The target is a DUF5655 domain-containing protein from Desulfobacterales.

Target sequence: MPLYEYIDQFQKALERLLDFGLTESFDFKQEIRPGKQAAINAEVFLINETILYIRAYITAKYKISLLSYAFQYQNKNGKLIFRYDNATHKPPLGFKEHKHLGNGEIIEASSPEPKHLIDEIIESFC

Starting minibinder sequence: MSALERYVEEEIRKILQLEGRKEVIRRVIELIQALKEEAKKNRDEILRLFERAIEEYRDDPDAREKLEIARDFFEKMVAFQ

Modelled complex:
């Protein structure tokens, strides 16, 4: 898949929150870099006083892959609801890709497809 | 009149007092949360109650718009579940 096509799919998945009428504000930024690389940053404030933060660094050199990412969903006070990321963790987890749960538990989880990430957020409203 | 119908009719009255699309949607989210499984179980009856209210207020564009927003959002969210 071309890099631009992936970024467009990512943006459209996030825009489903707008289409459902669930957003207070929506900010999506991309920075295309040489060598089939890009950075994505998004900040989405939701009407239930929660916030979705997206950071991803993407390469399409061979296939689309997320070199680093953090998909963080929290309340306005900073309390985490969930976070998907591949950052180095201390103490070590035994796996690179992981999900932080609101109760402090950390489980092994690959990066979700953007559609499924957004489905999870919409589901949490009810 | 059932307890469900009475409850939904009361919530419709509250929706009509709200200002703005986002406030209406927030109230419908609260309605779905309060109903839990009953929202899905009684989806058709609740939609019928919204439709009845929309027809009742057909000559009041502002009221009708709020009710249409509420009905459309309820249907969309319950279907998503």
């Amino acid at each position: 898949m071309p890099l631009y096509e992936y970024i467009d799919q990512f943006q459209k998945a996030l825009e489903r929150l707008l289409d459902f009428g669930l957003t207070e504000s929506f900010d999506f930024k991309q920075e295309i870099r040489p060598g089939k690389q890009a950075a994505i940053n998004a900040e989405v404030f939701l009407i239930n006083e929660t916030i979705l933060y997206i950071r991803a660094y993407i390469t399409a050199k061979y296939k689309i892959s997320l070199l680093s990412y953090a998909f963080q969903y929290q309340n306005k006070n900073g309390k985490l609801i969930f976070r998907y990321d591949n950052a180095t963790h201390k103490p070590p987890l035994g796996f690179k890709e992981h999900k932080h749960l609101g109760n402090g538990e950390i489980i092994e989880a690959s990066s979700p497809e953007p559609k499924h990430l957004i489905d999870e957020i919409i589901e949490s409203f009810c | 009149m059932s307890a469900l119908e009475r409850y939904v009719e009361e919530e419709i009255r509250k929706i009509l007092q709200l200002e703005g699309r986002k406030e209406v949607i927030r109230r419908v989210i609260e309605l779905i949360q309060a109903l839990k499984e009953e929202a899905k179980k009684n989806r058709d009856e609740i939609l019928r109650l919204f439709e009845r209210a929309i027809e009742e207020y057909r000559d009041d564009p502002d009221a009708r718009e709020k009710l249409e927003i509420a009905r459309d959002f309820f249907e969309k969210m319950v279907a998503f579940q």

All structures and binding effects are computed rather than measured, and may be mistaken.

The first mutant changes K to Y at binder position 76, and the predicted consequence is weakened binding. In the starting design, this lysine on helix 4 lies against target F20. The mutant cannot be placed on the target with confidence, so there are no new contacts to explain the loss. The starting design is kept.

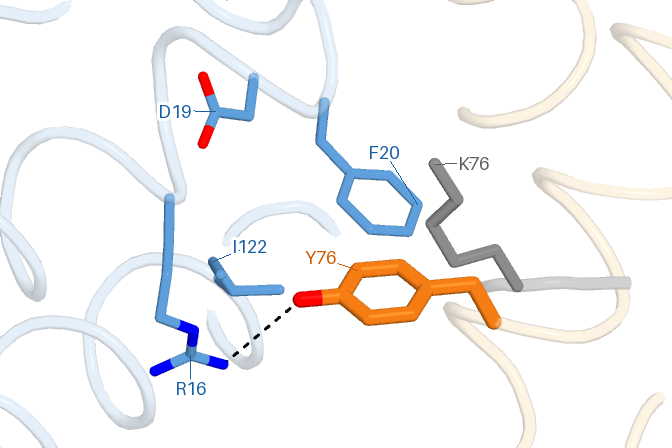
K to Y at position 76, with the old side chain in gray, the new one in orange, and target R16, D19, F20 and I122 in blue. These views use one predicted model apiece and draw its polar contacts as dashes; the text follows the consensus of the predictions, so the two can differ.

Where M is changed to V at position 77, the binder's predicted affinity slips. The methionine, also on helix 4, rests against a nonpolar patch formed by target F20, I122 and C126. No reliable bound arrangement emerges with valine, whose short, branched side chain may be unable to reach across that patch. The mutation is dropped.

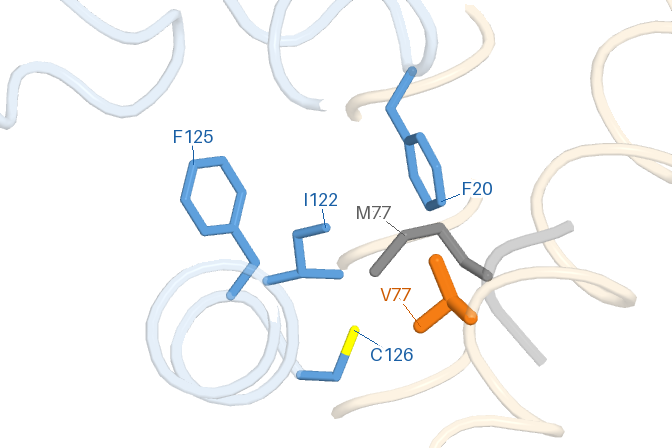
M to V at position 77, with target F20, I122, F125 and C126.

Changing K to L at position 76 together with F to H at position 80 seems, by prediction, to hurt binding severely. Binder K76 and F80 both touch target F20, and F80 extends from helix 4 to target D119, I122 and E123. The mutant has no dependable placement. A smaller, more polar histidine may cover this surface poorly, but its effect cannot be separated from the leucine's. Neither is kept.

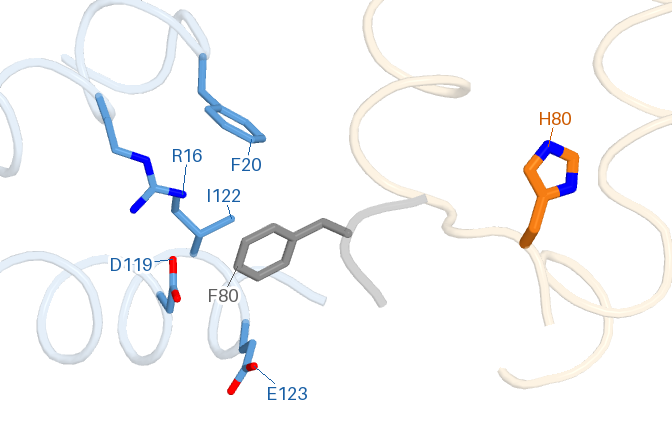
F to H at position 80, overlaid on the earlier design's pose, with target R16, F20, D119, I122 and E123.

In our calculations, Q to K at position 33 is predicted to strengthen binding. The glutamine, on binder helix 2, forms a hydrogen bond with the backbone of target F125, whereas the lysine lies against target C126. Because C126 ends the target chain, a positive charge may suit this area, although no salt bridge is seen. This mutant becomes the best design so far.

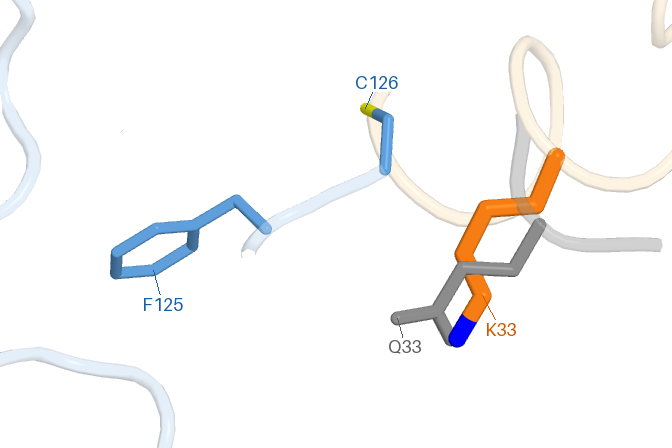
Q to K at position 33, with target F125 and C126.

Our model suggests that K to Y at position 76, now made alongside binder K33, hinders recognition of the target. The lysine's hydrogen bond to the backbone of target D19 gives way to one between the tyrosine and target R16, and the ring meets target F20 and I122. Binder R21 and K22 gain hydrogen bonds to the backbone of target F20 and T23, respectively, and binder I29 reaches target C126. However, binder M77 loses contact with target F20. The lost interactions may matter more than the added ones, and K76 stays.

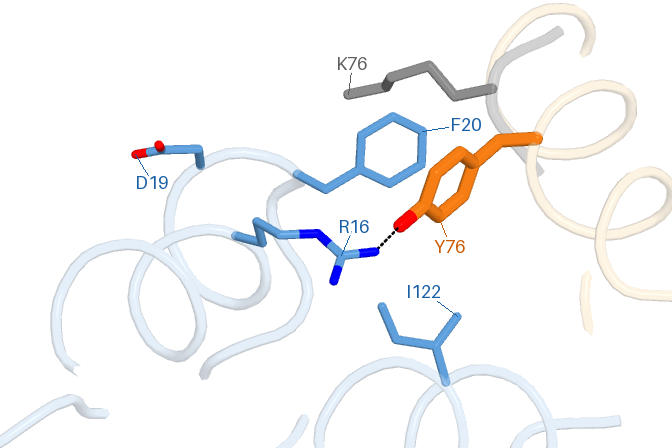
K to Y at position 76, with target R16, D19, F20 and I122.

The predicted consequence of K to I at position 33 combined with M to Y at position 77 is greatly strengthened binding. Binder Y77 keeps the methionine's contacts with target F20 and I122, gives up C126 and adds a hydrogen bond to target D119. Tyrosine plausibly suits this site because its ring covers nonpolar surface while its hydroxyl reaches the neighboring acid. Binder I33, unlike the lysine, makes no lasting contact with the target.

The binder also shifts on the target. Its R21, K22 and I25 gain contacts with target I47, N48 and L22, respectively, while K22 loses its contact and salt bridge with target E24, and I25 leaves target G21. The contacts point toward the tyrosine, but neither mutation is tested alone, so the gain belongs to the pair. Both are carried forward in the new best design so far.

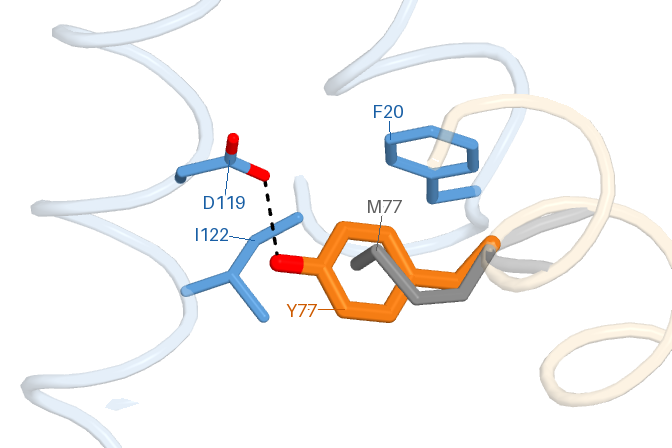
M to Y at position 77, with the old binder overlaid on the new pose and target F20, D119 and I122 drawn.

Pairing R to K at position 21 with F to Y at position 73 appears to hurt predicted binding badly. Binder R21, on helix 2, forms a hydrogen bond with the backbone of target G21 and leans on target I47. Binder F73, on helix 4, sits against target F20 and L22. The mutant yields no trustworthy complex. An added hydroxyl may be unwelcome among these nonpolar residues, or lysine may be too short to replace arginine. Both mutations are discarded.

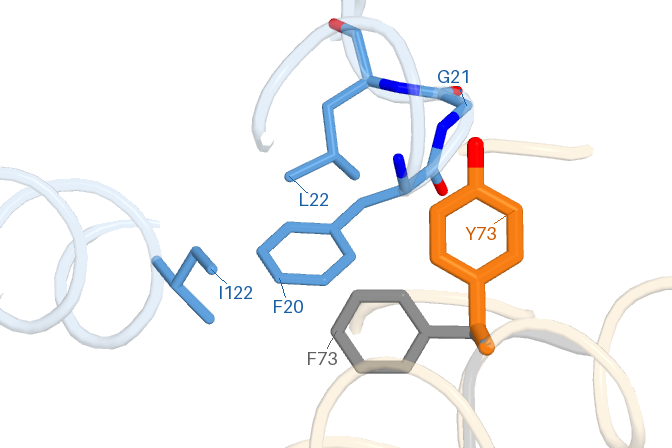
F to Y at position 73, overlaid on the earlier design's pose, with target F20, G21, L22 and I122.

In our calculations, I to Q at position 69 is predicted to leave binding about the same. Neither side chain at this helix 4 position touches the target consistently, which probably explains why a polar residue is tolerated. Binder R26 loses its packing against target F125 without evident cost. The best design so far retains I69.

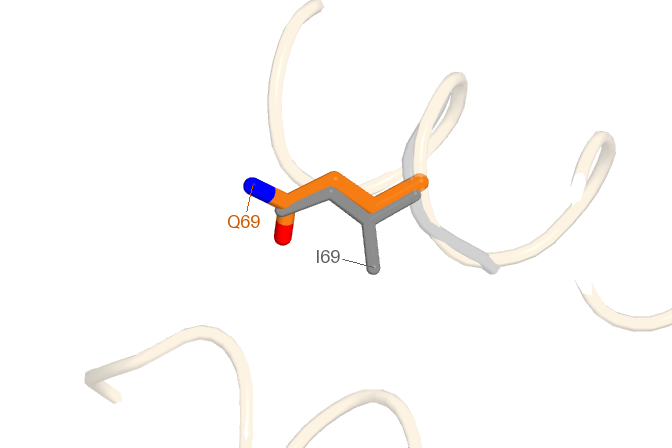
I to Q at position 69, with no target residue near enough to be drawn.

Our model suggests that Y to N at position 77 with Q to K at position 81 strongly hinders recognition of the target. The mutant's placement is uncertain. Asparagine is probably too small and polar to replace a tyrosine that covers target F20 and I122 and bonds to D119. Binder Q81, in the loop at the chain's end, only grazes target K115 and D119, so a lysine there could meet either repulsion or attraction. The two effects are not separated, and neither mutation is kept.

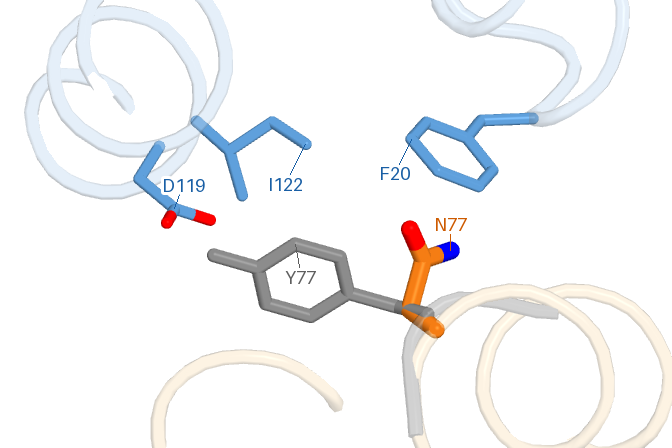
Y to N at position 77, overlaid on the earlier design's pose, with target F20, D119 and I122.

Where R to N at position 21 and F to E at position 80 are made together, the binder's predicted affinity falls steeply. In the best design so far, binder F80 nestles against target R16, F20, K115 and I118. Glutamate could in principle pair with the basic residues there, but no convincing complex results. The site may need a ring against the hydrocarbon parts of those side chains. Asparagine may also fall short of target G21 and I47, which binder R21 reaches. The pair is set aside.

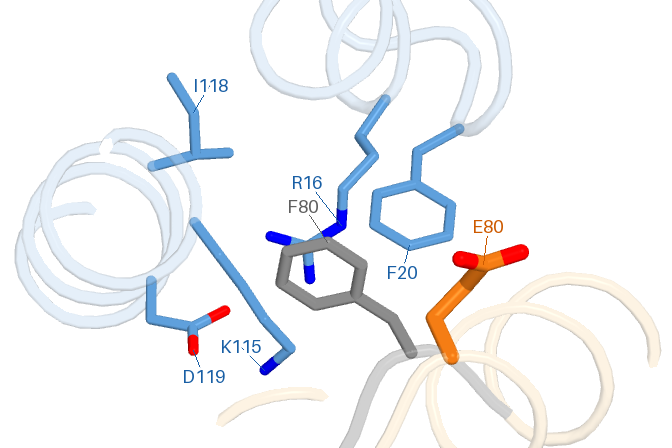
F to E at position 80, with target R16, F20, K115, I118 and D119.

On its own, Y to G at position 77 seems to hurt predicted binding severely. Glycine offers neither a ring for target F20 and I122 nor a hydroxyl for target D119, and the mutant cannot be positioned reliably. This supports a central role for the side chain at 77, although glycine may also destabilize helix 4. The binder keeps Y77.

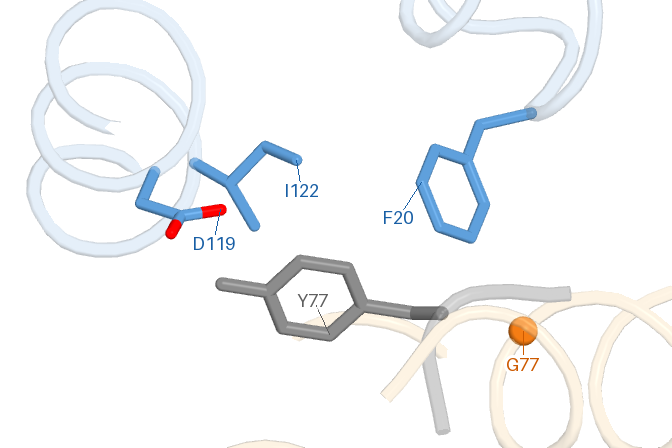
Y to G at position 77, with target F20, D119 and I122.

The computed consequence of K to Y at position 76 plus F to R at position 80 is greatly weakened binding. Binder K76 ordinarily touches target F20 and donates a hydrogen bond to the backbone of target D19, while binder F80 lies beside target R16 and K115. Arginine would bring another positive charge to that spot, but the mutant's bound arrangement is unresolved and either mutation could contribute. Neither is adopted.

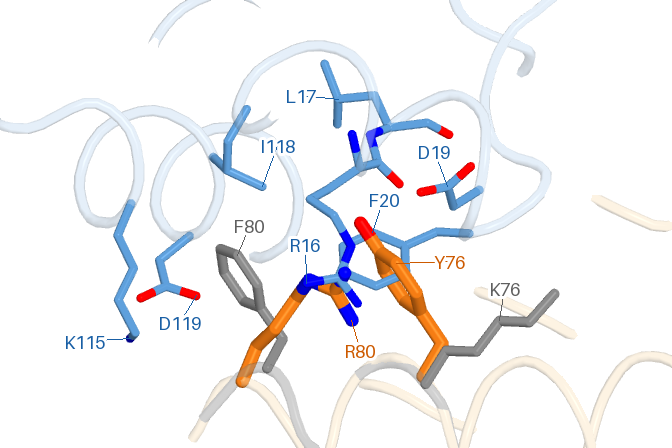
F to R at position 80 and K to Y at position 76, overlaid on the earlier design's pose, with target R16, L17, D19, F20, K115, I118 and D119.

In our calculations, I to A at position 25 is predicted to weaken binding. The isoleucine, on binder helix 2, fits against target L22, whereas alanine only brushes it. The loss is consistent with a small side chain leaving a hydrophobic contact underfilled. I25 is retained.

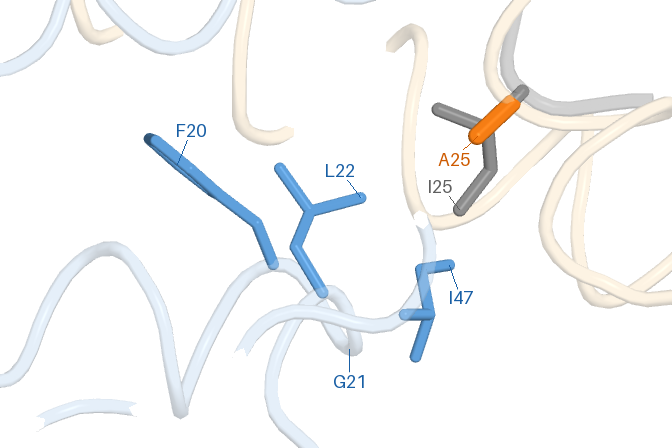
I to A at position 25, with target F20, G21, L22 and I47.

Our model suggests that F to L at position 73 hinders recognition of the target. Leucine still meets target F20 but no longer reaches target L22. Binder I25 picks up target I47, yet binder R21, K22 and R26 lose their packing against target I47, N48 and F125, respectively. The larger ring may both span the nonpolar surface and help keep helix 2 seated. F73 stays.

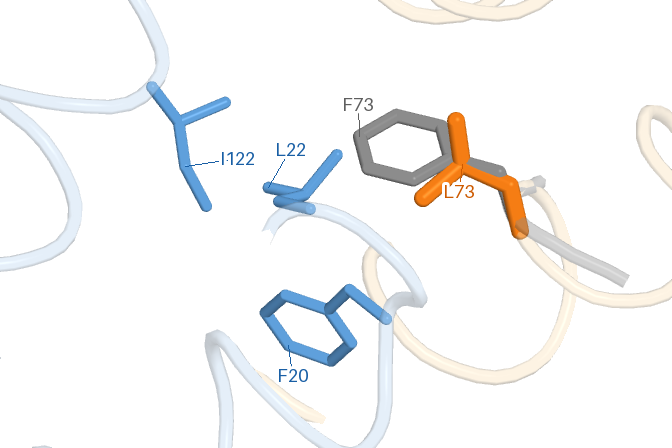
F to L at position 73, with target F20, L22 and I122.

Where R to K at position 21 accompanies K to Y at position 76, the binder's predicted affinity drops sharply. Binder K21 preserves the hydrogen bond to the backbone of target G21, but rests on that glycine instead of target I47. Binder Y76 remains against target F20 and lacks the hydrogen bond to target D19. Either loss could matter, and both mutations are rejected.

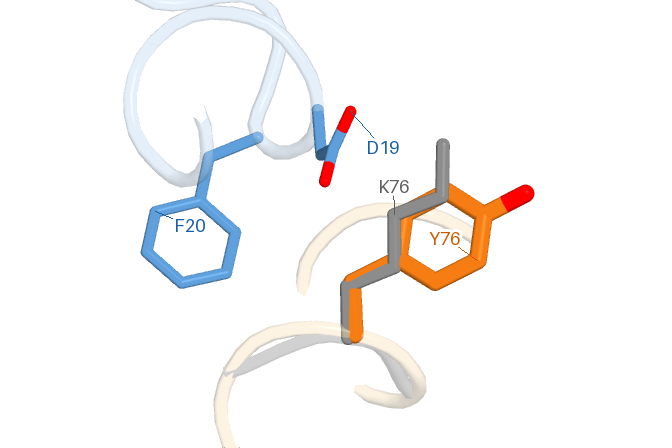
K to Y at position 76 in the double mutant, with target D19 and F20.

Made alone in the best design so far, K to Y at position 76 seems to hurt predicted binding greatly. Contact with target F20 persists, but the hydrogen bond to the backbone of target D19 disappears, and binder R26 loses contact with target C126. The tyrosine is thus sufficient for a large loss without any change at position 21. The missing bond is probably only part of the reason, since tyrosine also fares worse in the starting design, where K76 lacks that bond. The lysine is kept.

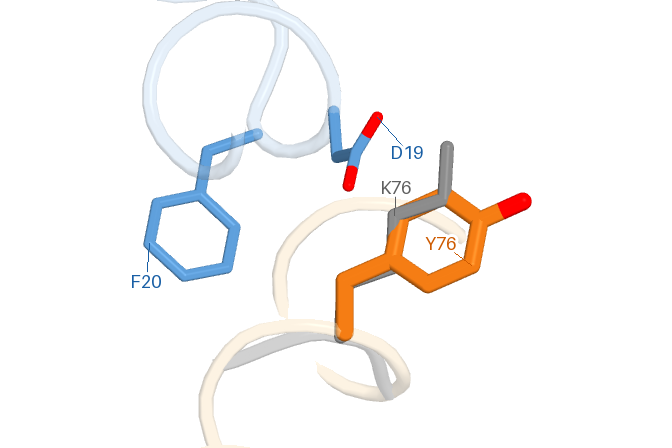
K to Y at position 76 alone, with target D19 and F20.

The predicted consequence of F to R at position 80 alone is much weaker binding. The phenylalanine fits among target R16, F20, K115 and I118, whereas the arginine mutant finds no well-defined placement. Charge repulsion may contribute, but mutants carrying histidine or glutamate here also fare very poorly, albeit alongside other mutations. Loss of the nonpolar ring is the simplest shared explanation, and F80 is retained.

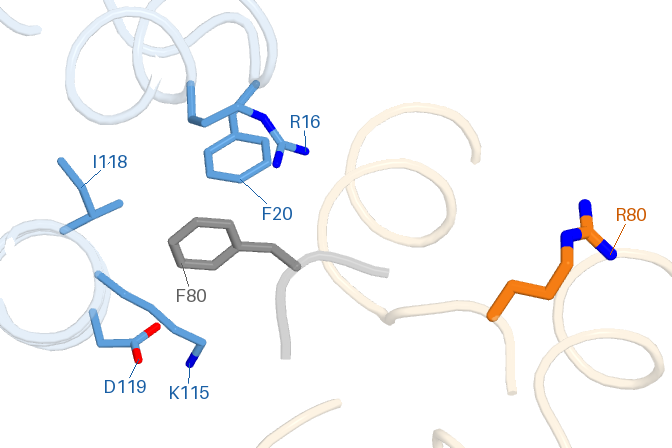
F to R at position 80, overlaid on the earlier design's pose, with target R16, F20, K115, I118 and D119.

The best design overall differs from the start by Q to I at position 33 and M to Y at position 77. It is predicted to bind far better than the starting design, and its interface is modelled with confidence.

Final sequence: MSALERYVEEEIRKILQLEGRKEVIRRVIELIIALKEEAKKNRDEILRLFERAIEEYRDDPDAREKLEIARDFFEKYVAFQ

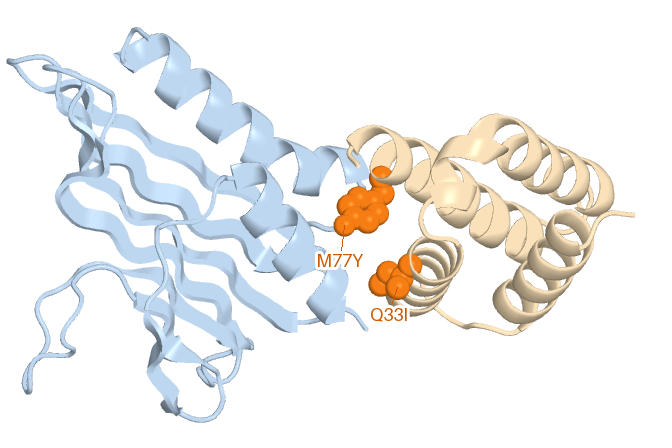
The whole final complex, with the target in pale blue, the binder in pale orange and the side chains that differ from the start as orange spheres.

The predictions favor a binder whose helix 4 surrounds target F20 with large side chains. Phenylalanine at binder position 73 spans target F20 and L22, tyrosine at 77 covers target F20 and I122 while bonding to D119, and phenylalanine at 80 lies among target R16, F20, K115 and I118. A further aromatic residue does not necessarily help: at position 76, a flexible lysine that can reach the backbone of target D19 is preferred to tyrosine in every background tried.

Helix 2 supplies the rest of the modelled interface. Isoleucine at binder position 25 is favored over alanine against target L22. Binder R21 and R26 form hydrogen bonds with the target backbone at G21 and F125, binder K22 meets target I47 and N48, and binder I29 and E30 lie against the target's C-terminal end, although none of these is mutated alone. Binder positions 33 and 69 make no steady contact in the final design, and 69 tolerates glutamine. The changes the predictions most clearly disfavor are smaller side chains at binder positions 25, 73 and 77, tyrosine at 76, and a charged residue in place of the ring at 80.